Side-chain substitutions in a nanobody against a protein tyrosine phosphatase

The target phosphatase: MNSAFRVLMVCTGNICRSPFAERLLHREFDYLAPGEFSVSSAGTHAVDGSPVQPEVLRLAAKRGIDMEGFTARSLEPSMIQEADLVLVMDRGHRRDVVMKAPKALRKTFTLREFARILPGVPPERSAAPAGRWHSLSALAPRYRNTPIGSAADDDVVDPVARSMKVYEQMDAQIISAIVSIVNWEARSG

The starting nanobody: QVQLVESGGGLVQAGGSLRLSCAASGADISFYTMTWFRQAPGKEREFVAAVIPVGGTTTYLPSVKGRFTISRDNAKNTVYLQMSSLKPEDTAVYYCGGTTSLVPKIARSYQYWGQGTQVTVSS

A model of the two together, with the target as the first chain:
Amino acid sequence: MNSAFRVLMVCTGNICRSPFAERLLHREFDYLAPGEFSVSSAGTHAVDGSPVQPEVLRLAAKRGIDMEGFTARSLEPSMIQEADLVLVMDRGHRRDVVMKAPKALRKTFTLREFARILPGVPPERSAAPAGRWHSLSALAPRYRNTPIGSAADDDVVDPVARSMKVYEQMDAQIISAIVSIVNWEARSG
Amino acid sequence: QVQLVESGGGLVQAGGSLRLSCAASGADISFYTMTWFRQAPGKEREFVAAVIPVGGTTTYLPSVKGRFTISRDNAKNTVYLQMSSLKPEDTAVYYCGGTTSLVPKIARSYQYWGQGTQVTVSS
């Protein structure tokens, strides 16, 4: 019986944003609650087997994130169906996920929206980690709201074919969101 | 090789202030969560304050919030703990720790530790 809470990260190519977010969150969850979480990723327009971009490997190395063995894979409906929570890098990816699996709407958020709503959700101390995350996933749609600036504030920038400065922006956006996610779990202990 | 060296501890009367420093060498602390822990005799090591490598975000043990301030000077590769309104229960050995983890309270994630500096608060 599979008791782990399953998170799927989604971006376009599965070579920049979602691999970085996957491996970062995986490491932090392994520190917090070993064996309680499973984090994976896929791309809406990935080339299977493609390597992570060199710029992302450099950012990951600075943060001690292990990217060994990662290769890109195309998003399939079965991956969406198996996930307990789907975190996409931008609003276009959210549309693509829901088009592939309409029943996934309630468990699909942009990473930055999800990170924004979590501080307003009380931690549940009495449940095991996977159980409290299942409860959170069921409740989270009630907390959806509009970002203060614009809807684009929920997007993680696409750095592909852009300067290193744009890769650093992607890094900052993902890191900030992951901190919010892991703090919610850490407060529950 | 990475080394963390604490300084600034000492004896102080209740209500007093101290500033602890943690000088780092062999690694750029701007990529690390830098944290102060403390350990009183016969007690477990306790999280006090951390600065994470995301915009300088800080977090504090509730009992010290408002009295202690953690800060980081990346140019000097040094972390500080400004302690004010000190109480006898703050008496402990204070340790500086460094980790690439974004969750500061998980002691097993810490890759580097200093030797510690004694803080004693007399009544």

The site was largely helical, comprising target residues Leu24, Arg27, Glu28, Asp30, Tyr31 and Leu32, the basic pair Lys62 and Arg63, and a mostly hydrophobic stretch of Ile175, Ser176, Ile178, Val179 and Val182. Loop residues Pro34 and Gly64 completed it. The nanobody met this surface mainly through CDR3, with CDR1 near Lys62 and CDR2 along the hydrophobic stretch.

All structures, and all verdicts on whether binding rose or fell, came from computation rather than measurement. Residues are numbered sequentially along each chain, not by an antibody scheme. Every substitution was in the nanobody, and each candidate was built from and compared with the working design, the best one so far.

1. With asparagine in place of Val54 (CDR2) and proline in place of Leu102 (CDR3), predicted affinity decreased. Asn54 gave up the valine's contacts with target Ile175 and Ser176. Proline, short and lacking an amide hydrogen, lost both the reach to target Leu24 and the backbone hydrogen bond to Glu28. The starting sequence remained the working design.

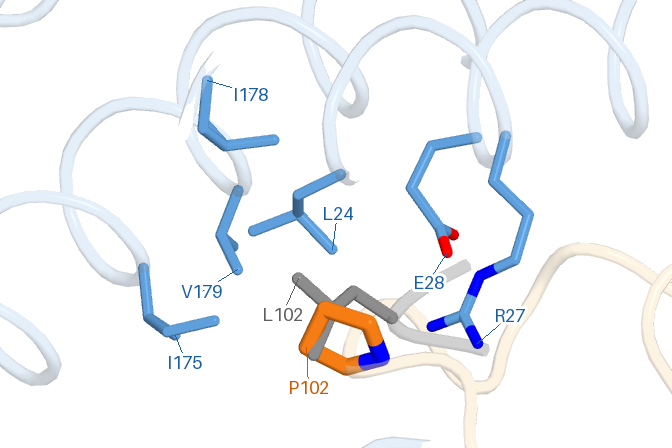
Proline in place of Leu102 near target Leu24, Glu28, Ile175 and Val179, with the old side chain gray, the new one orange and target residues blue. These views use one predicted model apiece and draw its polar contacts as dashes; the text follows the consensus of the predictions, so the two can differ.

2. Asparagine in place of Ser101 and aspartate in place of Ser109, both in CDR3, ranked worse. Both serines had rested against target Tyr31. Asn101 kept that contact but not the hydrogen bond to target Glu28, while Asp109 had no stable partner, perhaps because a carboxylate prefers water to an aromatic ring.

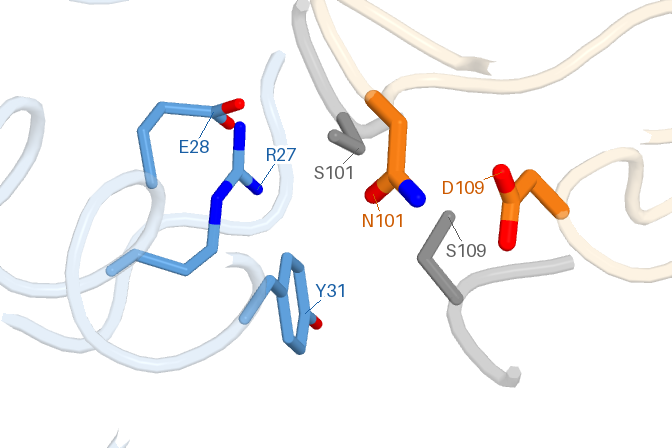
Asparagine in place of Ser101 and aspartate in place of Ser109, with target Arg27, Glu28 and Tyr31.

3. Tyrosine in place of Phe31 (CDR1), together with valine in place of Ile106 (CDR3), was predicted to bind better. Phenylalanine had only leaned on target Lys62; tyrosine also hydrogen-bonded to it and reached Arg63. Val106 traded target Leu32 for target Tyr31. The added hydroxyl plausibly helped, although its effect was not isolated. Both substitutions entered the working design.

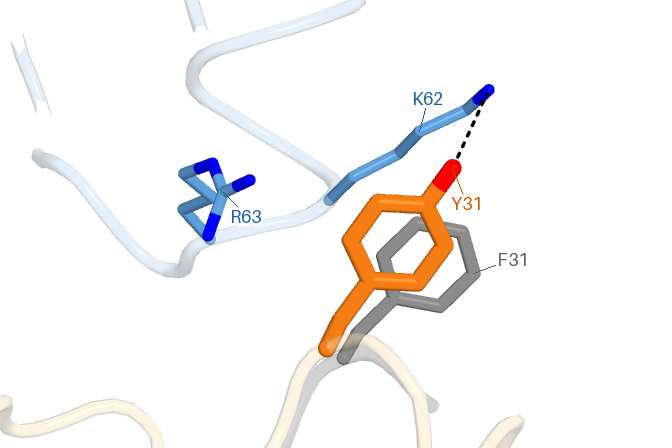
Tyrosine in place of Phe31, beside target Lys62 and Arg63.

4. Threonine in place of the nanobody's Tyr31 and isoleucine in place of Leu102 lowered predicted affinity sharply. Thr31 bonded to the backbone of target Lys62 but fell short of Arg63. Ile102 kept its backbone bond to target Glu28 yet lost Leu24 and Ile175, suggesting that the position of the branch mattered as well as hydrophobicity.

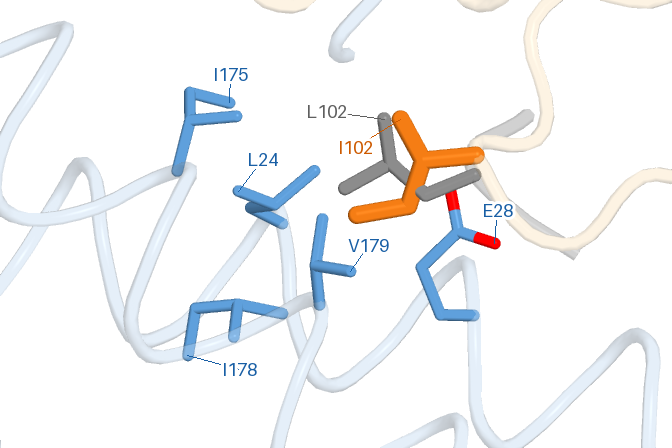
Isoleucine in place of Leu102, among target Leu24, Glu28, Ile175, Ile178 and Val179.

5. Phenylalanine in place of the nanobody's Tyr31, with aspartate in place of Ser101, was computed to be strongly unfavorable. No reliable complex emerged. Since the starting design had accommodated Phe31, suspicion fell on Asp101, which would put a negative charge where serine had bonded to target Glu28.

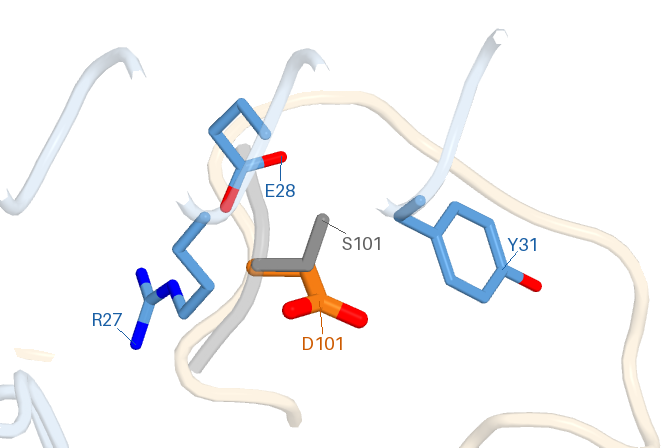
Aspartate in place of Ser101, with target Arg27, Glu28 and Tyr31.

6. The candidate with phenylalanine in place of Val54 and tyrosine in place of Arg108 (CDR3) was inferior by the score. Phe54 gained target Ala172 but lost Val179. Tyr108 preserved the hydrogen bond to the backbone of target Tyr31 and added contact with that residue, while the nanobody's own Tyr31 lost touch with target Arg63. The extra aromatic surface apparently did not compensate.

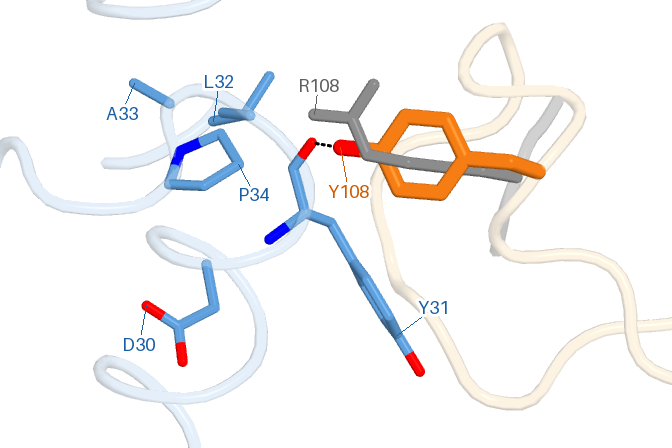
Tyrosine in place of Arg108, along target Asp30 to Pro34.

7. Arginine in place of the nanobody's Tyr31 and tryptophan in place of Val54 ranked far worse. The nanobody shifted on the target. Arg31 held no lasting contact, and Trp54 left the hydrophobic stretch and merely grazed target Lys62. Nanobody Thr100 also lost target Arg27 and Arg63. Charge repulsion at 31, bulk at 54, or both could have displaced it.

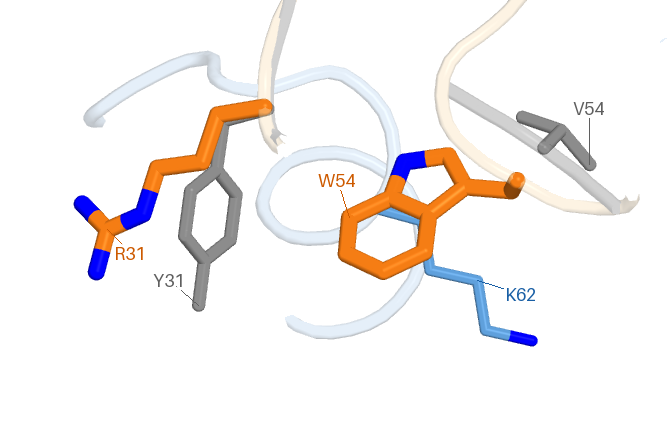
Tryptophan in place of Val54 and arginine in place of Tyr31 near target Lys62, with the old binder laid onto the new pose.

8. Given tyrosine in place of Val54 and tryptophan in place of Val103 (CDR3), the nanobody was predicted to bind much worse. It could not be placed with confidence. Val54 had fitted against target Ile175, Ser176 and Val179, and Val103 against Leu32 and Val182; the large rings may have propped these surfaces apart.

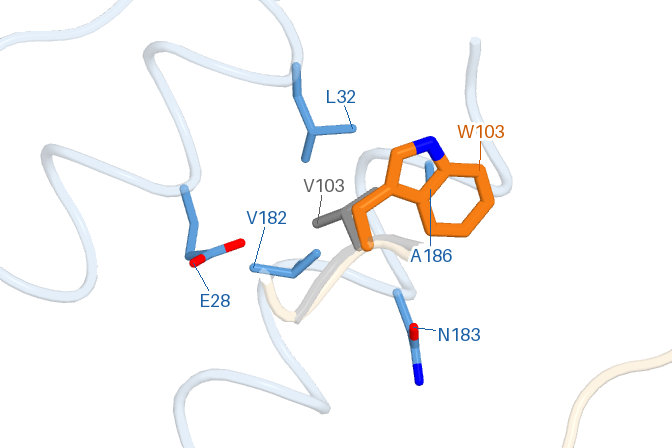
Tryptophan in place of Val103, with target Glu28, Leu32, Val182, Asn183 and Ala186.

9. With leucine in place of Ile52 and isoleucine in place of Thr57, both in CDR2, predicted affinity increased. Leu52 maintained the contact with target Val179, which Ile57 now brushed as well. In CDR3, Val103 gained target Tyr31 and Arg108 bonded to the backbone of target Asp30. A more hydrophobic cover for Val179 may have settled the whole interface. This became the working design.

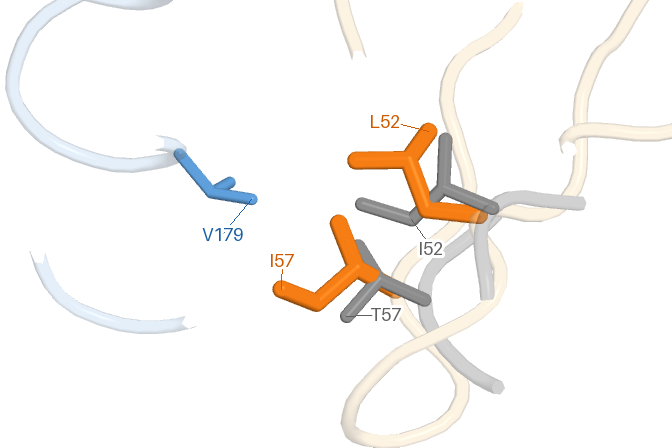
Leucine in place of Ile52 and isoleucine in place of Thr57, beside target Val179.

10. Serine in place of Pro53 (CDR2) and phenylalanine in place of Ser109 ranked much worse. No trustworthy binding mode was found. Pro53 had only skimmed target Arg63 but may have shaped its loop, and phenylalanine may have been too large for the serine's spot against target Tyr31.

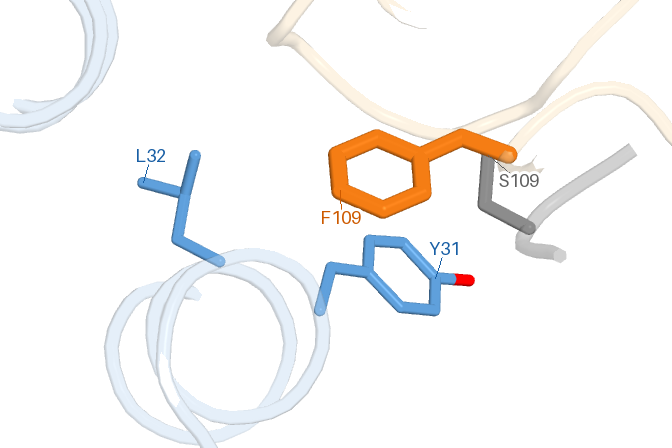
Phenylalanine in place of Ser109, with target Tyr31 and Leu32.

11. Aspartate in place of the nanobody's Tyr31, with glycine in place of Ser101, brought a large decrease in predicted affinity. Despite its complementary charge, Asp31 touched target Lys62 without hydrogen-bonding to it. Glycine had no hydroxyl to offer target Glu28, and nanobody Val103 and Arg108 lost their side-by-side contact with target Tyr31.

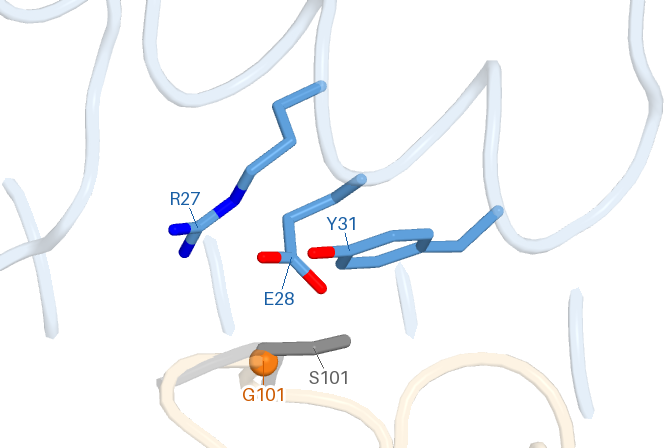
Glycine in place of Ser101, with target Arg27, Glu28 and Tyr31.

12. Proline in place of the nanobody's Tyr31 and alanine in place of Ser109 were together computed to be unfavorable. Ala109 still lay against target Tyr31, and Pro31 against target Lys62. The hydrogen bond to that lysine was gone, however, and was the most visible cost.

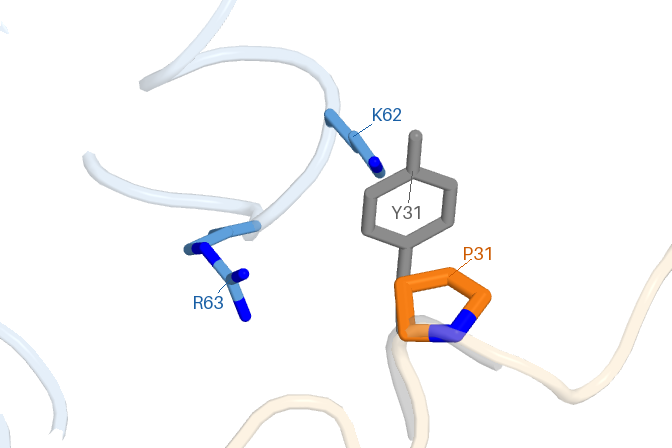
Proline in place of the nanobody's Tyr31, beside target Lys62 and Arg63.

13. The candidate with aspartate in place of Gly56 (CDR2) and methionine in place of Ala107 (CDR3) was superior by the score. Neither position engaged the target steadily before or after, so the contacts did not explain the gain. Both substitutions were carried into the working design.

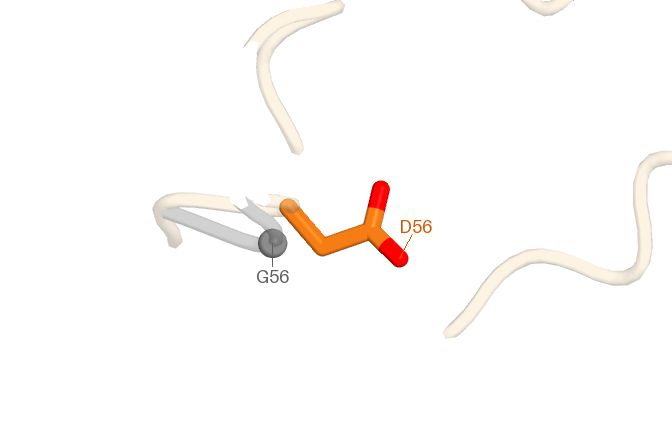
Aspartate in place of Gly56, with no target residue close enough to be drawn.

14. Histidine in place of the nanobody's Tyr31 and phenylalanine in place of Val103 were predicted to weaken binding greatly. The complex could not be modelled reliably. Valine had nestled among target Tyr31, Leu32 and Val182, where a ring may not have fitted, though the loss of tyrosine at 31 could also have been responsible.

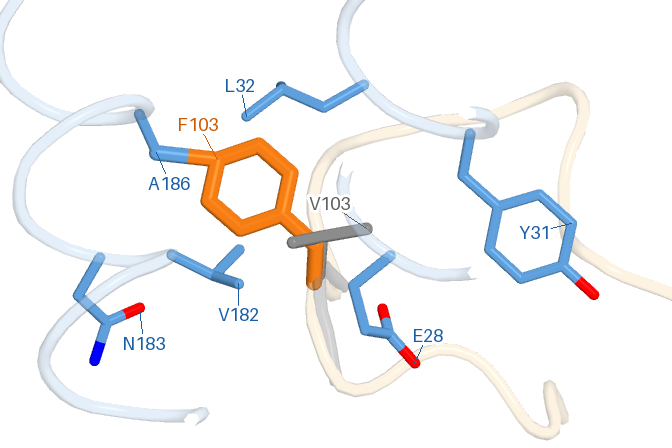
Phenylalanine in place of Val103, with target Glu28, Tyr31, Leu32 and Val182.

15. Lysine in place of Pro53, with phenylalanine in place of Ser109, ranked far worse. As in candidate 10, which shared Phe109, the nanobody's placement was uncertain. That hinted at crowding against target Tyr31, but both candidates had also lost Pro53.

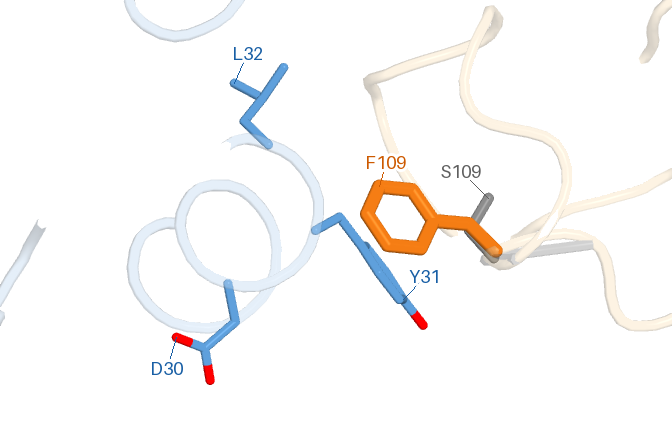
Phenylalanine in place of Ser109 near target Asp30, Tyr31 and Leu32, with the variant laid onto the earlier design's pose.

16. With arginine in place of the nanobody's Tyr31 and lysine in place of Pro53, predicted affinity fell steeply. No convincing complex formed in the model. Both positive side chains would have faced target Lys62 and Arg63, making repulsion a reasonable inference.

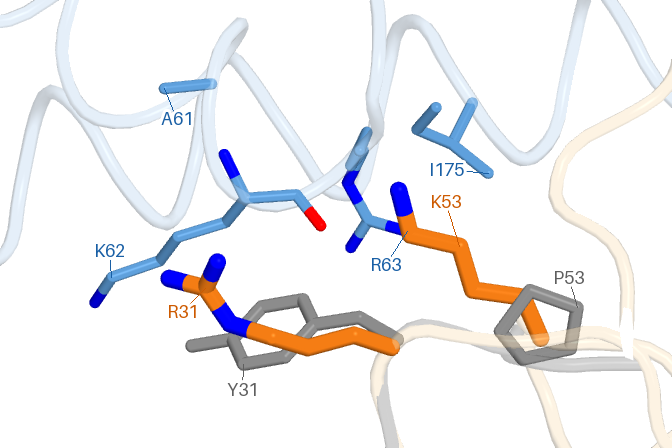
Lysine in place of Pro53 and arginine in place of Tyr31 near target Lys62 and Arg63, with the variant laid onto the earlier design's pose.

17. Glycine in place of the nanobody's Tyr31 and threonine in place of Ser109 were far inferior by the score. Gly31 hardly reached target Lys62 and Arg63, and nanobody Thr100 lost its bond to the Arg63 backbone. Thr109 still met target Tyr31, although nanobody Val106 no longer did. Removing the tyrosine side chain was probably the larger cost.

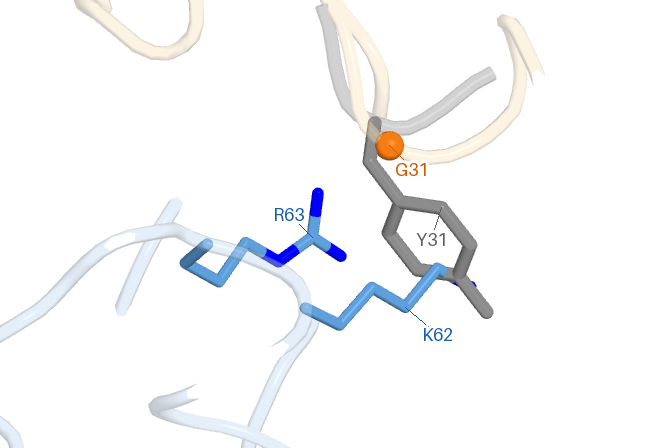
Glycine in place of the nanobody's Tyr31, with target Lys62 and Arg63.

18. Serine in place of Pro53 and glycine in place of Leu102 were computed to be highly unfavorable. Ser53 skimmed target Arg63 much as proline had. Gly102 retained the backbone bond to target Glu28 but gave up all the leucine's packing, including Leu24, Ile175, Ile178 and Val179, which probably dominated the loss. That a pose survived with Ser53 also pointed toward Phe109 as the trouble in candidate 10.

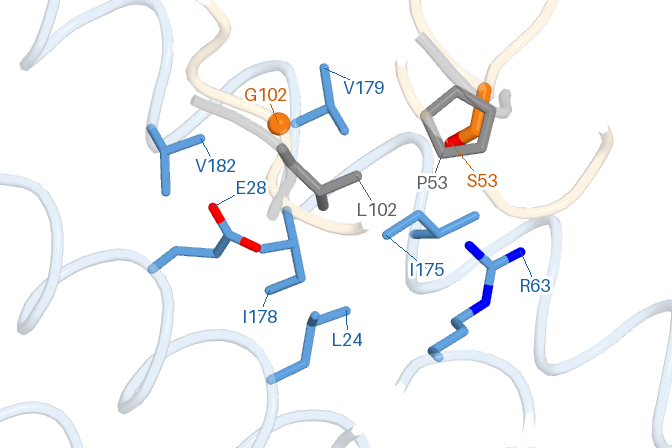
Glycine in place of Leu102 and serine in place of Pro53, with target Leu24, Arg63, Ile175, Ile178 and Val179.

Candidate 13 was the best design overall. It carried Tyr31, Leu52, Asp56, Ile57, Val106 and Met107, ranked far better than the start, and had a confidently predicted interface.

Its sequence: QVQLVESGGGLVQAGGSLRLSCAASGADISYYTMTWFRQAPGKEREFVAAVLPVGDITTYLPSVKGRFTISRDNAKNTVYLQMSSLKPEDTAVYYCGGTTSLVPKVMRSYQYWGQGTQVTVSS

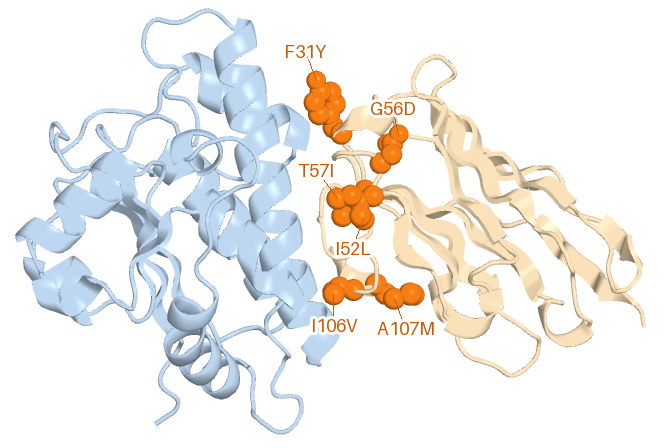
The final complex, with the target pale blue, the nanobody pale orange and side chains that differ from the start as orange spheres.

Because substitutions came in pairs, the preferences at single positions remained inferences. The predictions favored an aliphatic core on the nanobody: leucine at 102 reaching target Leu24, Ile175, Ile178 and Val179, compact valines at 54 and 103, and leucine at 52 with isoleucine at 57 near target Val179. Around it they favored well-placed hydrogen bonds, from nanobody Tyr31 to target Lys62, from Thr100 to target Arg27 and the Arg63 backbone, from Ser101 and the backbone of 102 to target Glu28, and from Arg108 to the backbone of target Asp30 and Tyr31. Valine at 106 and a small serine at 109 suited the surface of target Tyr31.

The predictions argued against aromatic bulk at nanobody positions 54, 103 and 109, positive charge at 31 or 53, aspartate at 101 or 109, and shortening or rebranching Leu102. Every candidate that gave up the nanobody's Tyr31 ranked worse.